Student: What surface does the binder cover on this eukaryotic MIP18 family-like domain-containing protein?

The target is: MTLQNENPTVYETSTSTRVPRAHEEDESMPDAFDAEEIFDLIRNINDPEHPLTLEQLNVTQLRLISVDDDQSSITVRFTPTIPHCSMATLIGLCIRVRLLRSLPPRFKVTVMVTEGTHNSEAAVNKQLNDKERVAAALENNALSSVVNQCLSSAVVV

The starting minibinder is: RSLARRQHEERREVYAREAEIVLELIRIYRGRYSEAELERKEALAREAITLAKAGDLAGVRRVFRQI

Tutor: The binder's first helix lies across an acidic stretch of the target from Glu24 to Glu37, a basic patch from Arg98 to Arg106, and the last helix and tail. These structures and all binding effects are computed predictions, so they may be mistaken.

Student: Binder Arg11 forms salt bridges with target Asp31 and Glu37, hydrogen-bonds to the Asp31 and Ala32 backbone, and rests against Phe33. What does Arg11Val do?

Tutor: It ranks far worse than the start, which remains the incumbent, our best design so far. No reliable pose emerges, probably because valine has neither the reach nor the charge for this acidic site.

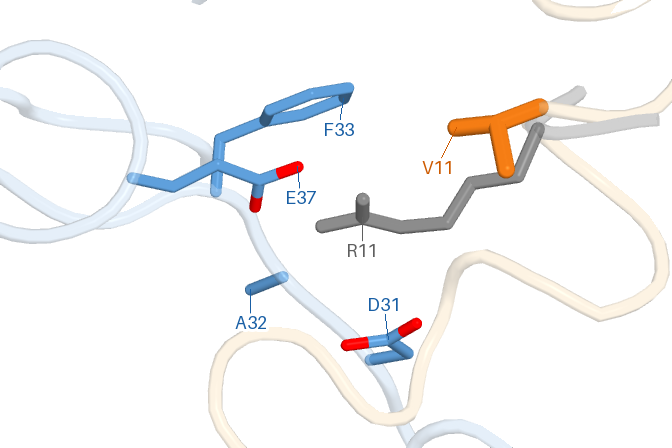
Arg11Val overlaid on the earlier pose, with the old side chain gray, the new one orange, and target Asp31, Ala32, Phe33 and Glu37 blue. In every panel, a dashed line is a polar contact in that particular model; only those that persist from model to model count as bonds in the text.

Student: And Arg12Tyr with Arg17Met? Arg12 grazes target Glu27, while Arg17 brushes Arg101, Leu103 and Pro105.

Tutor: Predicted affinity drops sharply, and the binder's placement becomes uncertain. Such light contacts don't explain the loss, and neither edit can be singled out.

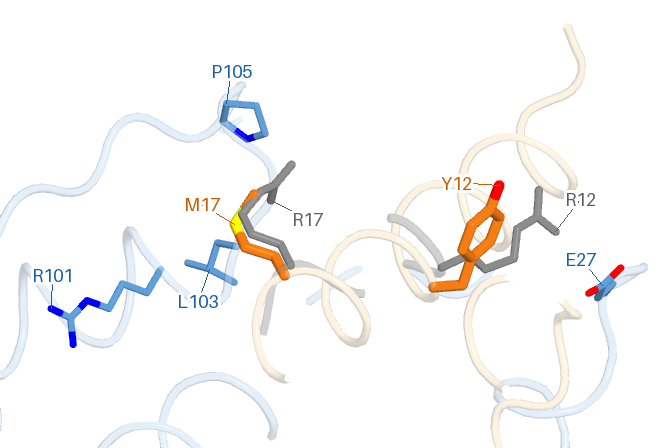
Arg12Tyr and Arg17Met overlaid on the earlier pose, with target Glu27, Arg101, Leu103 and Pro105.

Student: Binder Arg32 hydrogen-bonds to target Ser152, and Arg65, in the binder's third helix, just reaches target Val157. What about Arg32Glu with Arg65Lys?

Tutor: That design ranks worse and lacks a dependable pose. Losing the Ser152 bond may contribute, though the edits aren't separated.

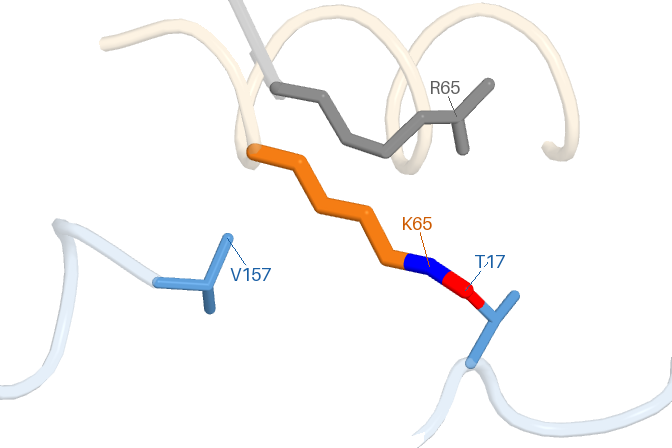
Arg65Lys with target Thr17 and Val157.

Student: Binder Leu25 sits against target Asn148 and Val155. How does Leu25Arg fare?

Tutor: It ranks about the same, so the incumbent stays. Arginine contacts target Ser152 and hydrogen-bonds to the Ser152 and Ala154 backbone, while binder Tyr29 loses contacts with target Asn148 and Gln149. Gains and losses may cancel.

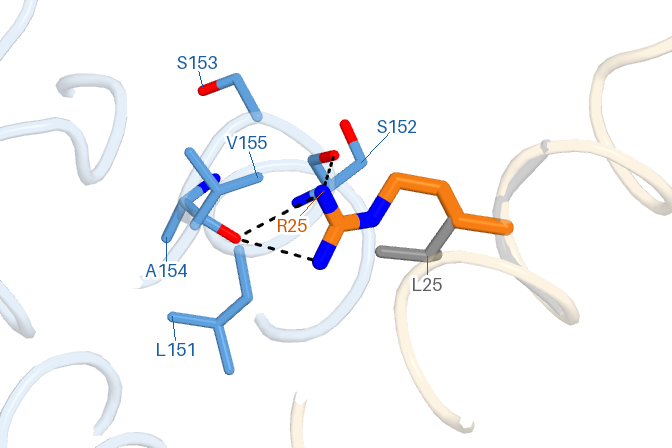
Leu25Arg, with the old binder overlaid on the new pose, beside target Ser152, Ala154 and Val155.

Student: What of Val22Leu, where the valine touches target Val155?

Tutor: Expected affinity is essentially unchanged, and valine stays. Leucine meets the same residue, so its extra carbon seems to add little.

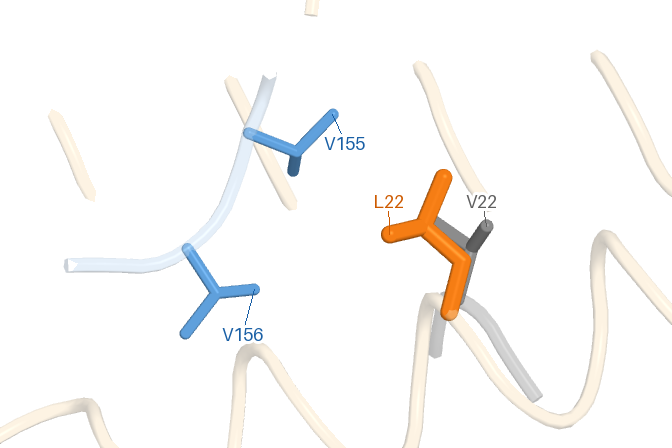
Val22Leu with target Val155 and Val156.

Student: Back at the leucine beside target Asn148 and Val155, what does Leu25Met do?

Tutor: This design ranks better and becomes the incumbent. Methionine keeps both contacts and adds target Val157, perhaps because its flexible, unbranched chain fits the nonpolar tail. Other contacts shift too, with binder Glu18 gaining a hydrogen bond to target Ser102.

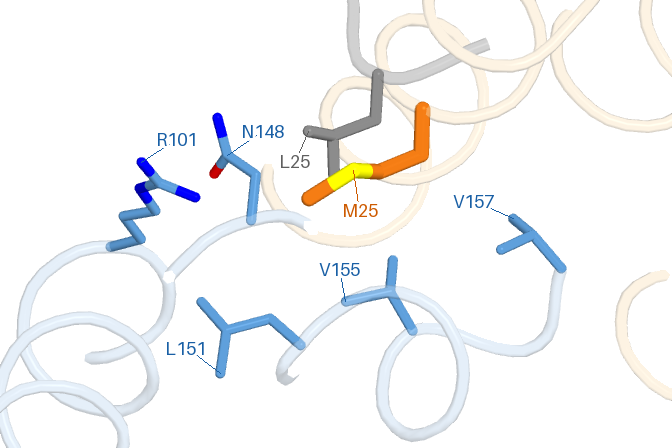
Leu25Met with target Asn148, Val155 and Val157.

Student: Binder Glu10 lies against target Pro104 and forms a salt bridge with Arg106. What happens with Glu10Lys?

Tutor: The edit is expected to reduce affinity greatly, and it leaves no trustworthy pose. Reversing the charge likely turns attraction to Arg106 into repulsion.

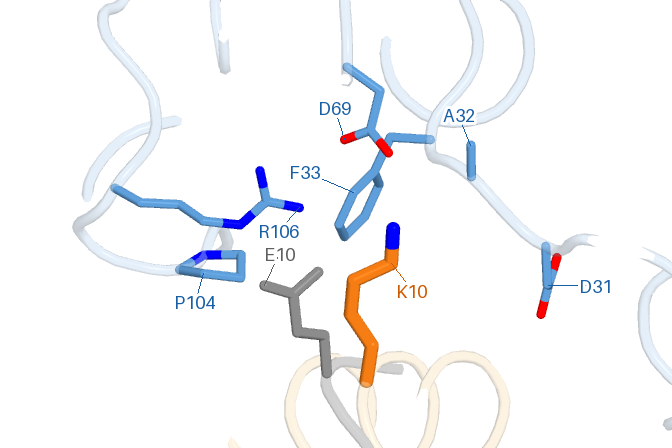
Glu10Lys with target residues including Pro104 and Arg106.

Student: And Ile21Glu? In the incumbent, the isoleucine contacts target Arg101 and Val155.

Tutor: It ranks better and is carried forward. Glutamate retains both contacts and adds salt bridges to target Arg98 and Arg101. A negative charge plausibly suits this basic patch, although binder His8 and Arg17 also change contacts.

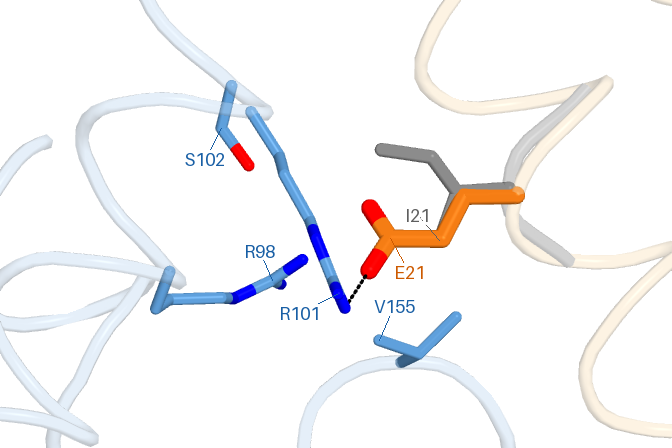
Ile21Glu with target Arg98, Arg101, Ser102 and Val155.

Student: Binder Met25 now rests on target Asn148, Ser152 and Val155. What about Met25Arg?

Tutor: It ranks far worse, with no convincing placement. Arginine was tolerated here earlier, but now it is compared with the better-ranked methionine, in a binder carrying Glu21. Lost nonpolar packing may contribute, though the contacts don't explain the size of the drop.

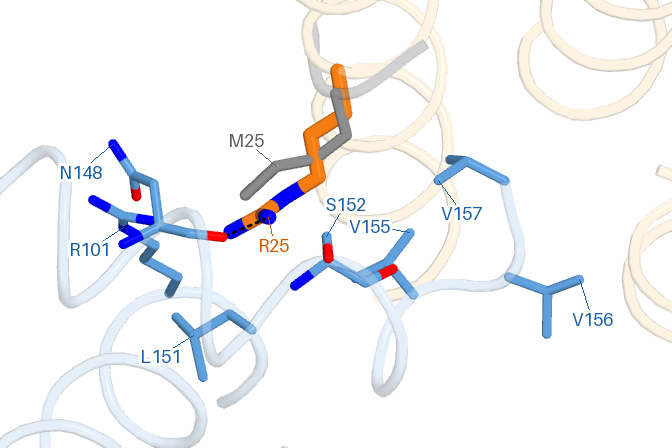
Met25Arg with target Arg101, Asn148, Ser152 and Val155.

Student: Suppose Gln7Ser, Ile26Thr and Lys41Tyr come together. Gln7 hydrogen-bonds to the backbone of target Asp31, while Ile26 and the second helix's Lys41 both touch target Val156.

Tutor: A large reduction in affinity is predicted, and the pose is unresolved. Serine may be too short for the backbone bond, and threonine offers less nonpolar surface, but any of the three could be responsible.

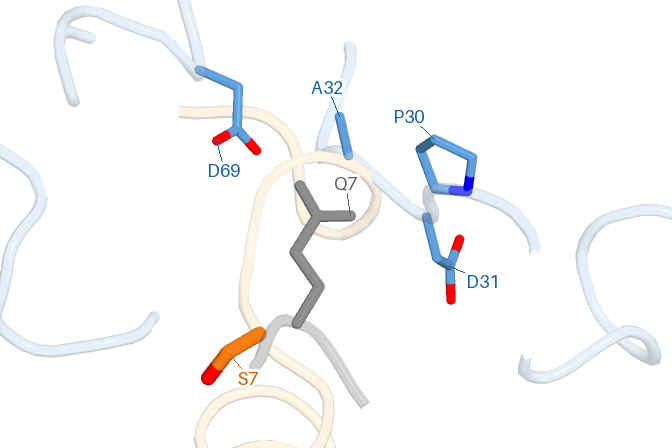
Gln7Ser overlaid on the earlier pose, with target Pro30, Asp31, Ala32 and Asp69.

Student: How about Glu18Arg, Val22Ile and Tyr29Phe? Glu18 pairs with target Arg98 and hydrogen-bonds to Ser102. Val22 touches target Val155 and Val156. Tyr29 lies on target Asn148, Gln149 and Ser152, bonding to the Gln149 backbone.

Tutor: Together they rank better, and all three enter the incumbent. Arg18 forms a salt bridge with target Glu37, contacts Leu41 and bonds to the Ser102 backbone. Ile22 keeps target Val155, and Phe29 keeps the ring's packing without the hydrogen bond. Reaching Glu37 may help, but no edit earns the credit alone.

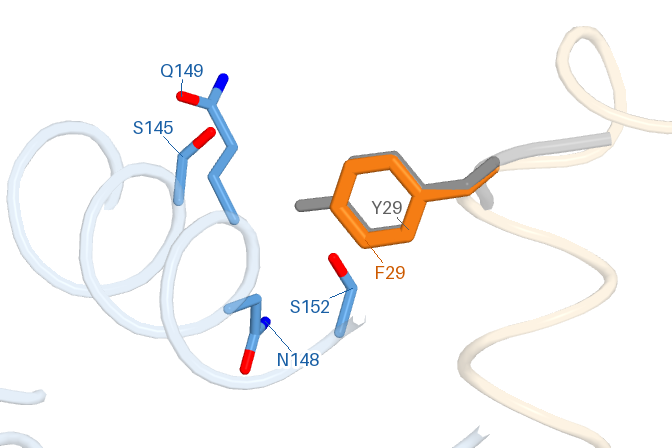
Tyr29Phe with target Ser145, Asn148, Gln149 and Ser152.

Student: Phe29Asn with Arg32Leu replaces that ring and the arginine bonded to target Ser152. What follows?

Tutor: The pair ranks far worse. Asn29 only grazes target Ser152, and Leu32 finds no lasting contact. This end of the helix probably loses its grip.

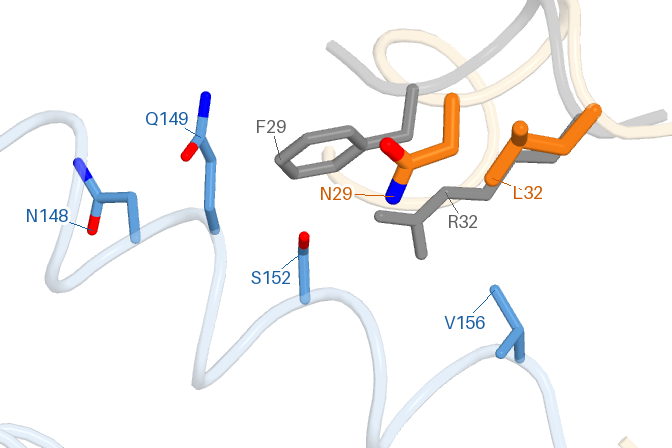
Phe29Asn and Arg32Leu with target Asn148, Gln149, Ser152 and Val156.

Student: Binder Arg18 pairs with target Glu37, and binder Glu21 with target Arg98 and Arg101. What do Arg18Gln and Glu21Phe do?

Tutor: They are expected to reduce affinity. Gln18 still bonds to the backbone of target Ser102, and Phe21 lies against target Arg98, Arg101, Leu151 and Ala154. The added packing apparently fails to repay the lost salt bridges.

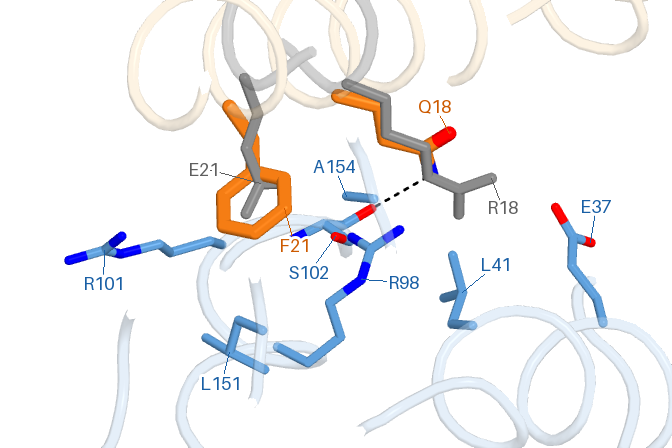
Arg18Gln and Glu21Phe with target Glu37, Arg98, Arg101, Ser102 and Leu151.

Student: And Arg5Gln with Ile26Leu? Arg5 has no consistent partner on the target, and Ile26 touches target Val156.

Tutor: This design is expected to enhance affinity and becomes the incumbent. Gln5 likewise has no stable partner, and Leu26 still touches target Val156, so the contacts leave the gain unexplained.

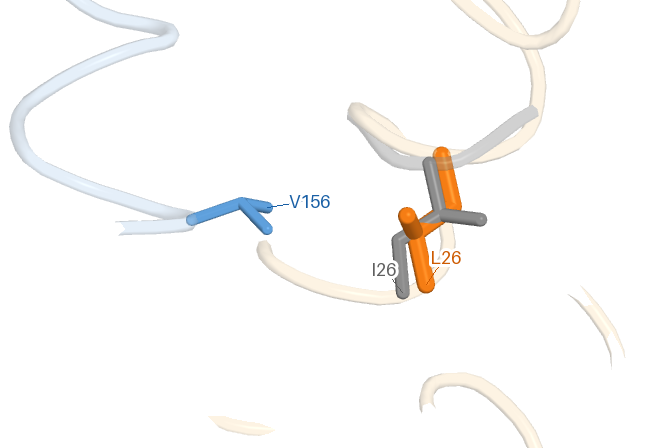
Ile26Leu with target Val156.

Student: Binder Ala4 nestles against target Ser28, Met29 and Pro30. What does Ala4Trp change?

Tutor: The ranking hardly moves, so alanine stays. Tryptophan touches only target Pro30, and binder Leu3, Gln7 and His8 each lose a contact. The large ring may make up for what it disturbs.

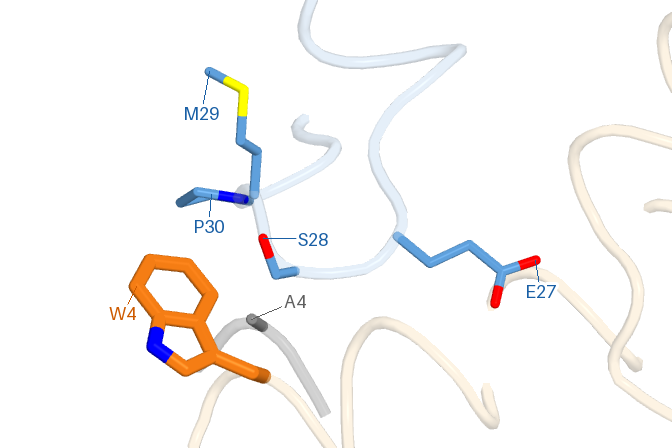
Ala4Trp with target Glu27, Ser28, Met29 and Pro30.

Student: What about Glu21Asp, given the glutamate's salt bridges to target Arg98 and Arg101?

Tutor: It ranks about level, and glutamate is retained. Aspartate loses the bridges and only brushes target Arg101 and Val155. That suggests negative charge near the patch matters more than exact pairing.

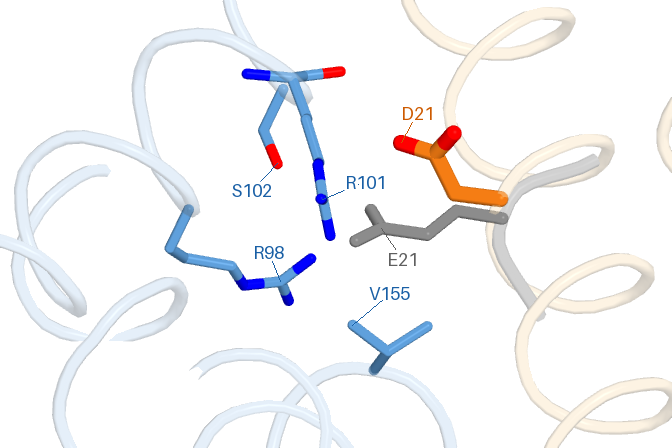
Glu21Asp with target Arg98, Arg101, Ser102 and Val155.

Student: And His8Ile with Arg18Leu? His8 touches target Glu27 and bonds to the Met29 backbone, while Arg18 engages target Glu37, Leu41 and Ser102.

Tutor: The design ranks worse. Ile8 merely skims target Glu27 and Ser28, and Leu18 keeps only packing against target Ser102. Neither side chain can form hydrogen bonds or salt bridges, which likely accounts for the decline.

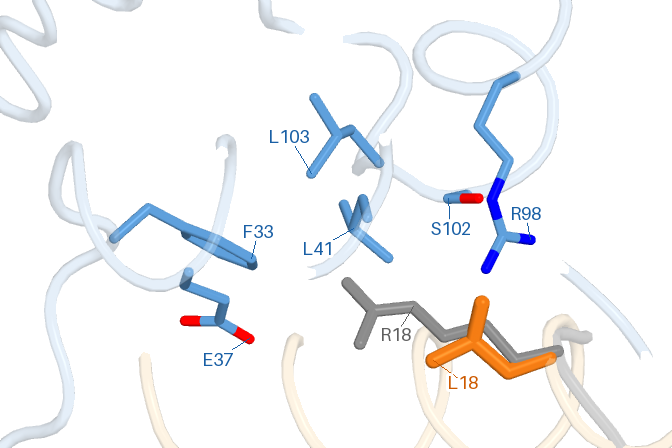
Arg18Leu with target Glu37, Leu41, Arg98 and Ser102.

Student: Which design is best overall?

Tutor: The one carrying Arg5Gln, Glu18Arg, Ile21Glu, Val22Ile, Leu25Met, Ile26Leu and Tyr29Phe. It ranks far better than the start, and its interface is confidently predicted.

Its sequence is: RSLAQRQHEERREVYARRAEEILEMLRIFRGRYSEAELERKEALAREAITLAKAGDLAGVRRVFRQI

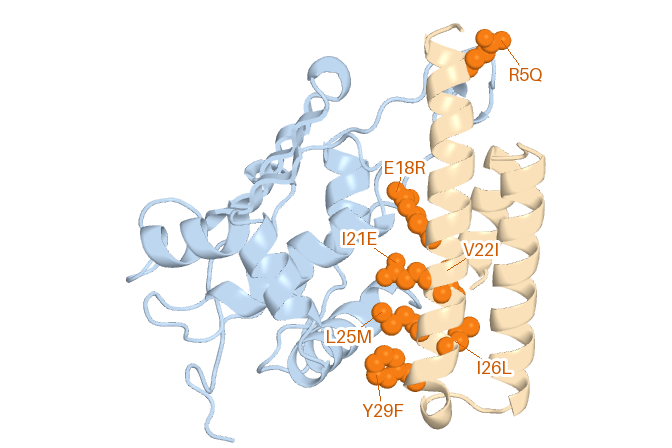
The final complex, with the target pale blue, the binder pale orange, and side chains that differ from the start as orange spheres.

Student: So what does this target want from a binder?

Tutor: The predictions favor a long helix whose chemistry matches each patch it crosses. At the target's acidic stretch, that means binder Arg11 and Arg18 reaching target Glu37, Arg11 also pairing with target Asp31, and binder Gln7 and His8 bonding to the loop's backbone. At the basic patch, it means negative charge: binder Glu10 facing target Arg106, and glutamate or aspartate at binder position 21 near target Arg98 and Arg101.

Along the target's last helix and valine-rich tail, they favor nonpolar binder residues, namely Ile22, Met25, Leu26 and an aromatic ring at 29, with binder Arg32 bonding to target Ser152. Support is clearest at binder positions 10, 11, 21 and 25, where single edits isolate the effect.

They disfavor reversing the charge at 10, swapping Arg11 for a small nonpolar residue, and replacing Met25 with arginine. Combined edits also argue against giving up the ring at 29 together with Arg32, stripping the polar contacts at 8 and 18, or assuming that lightly touching residues such as the starting Arg12 and Arg17 are free to change.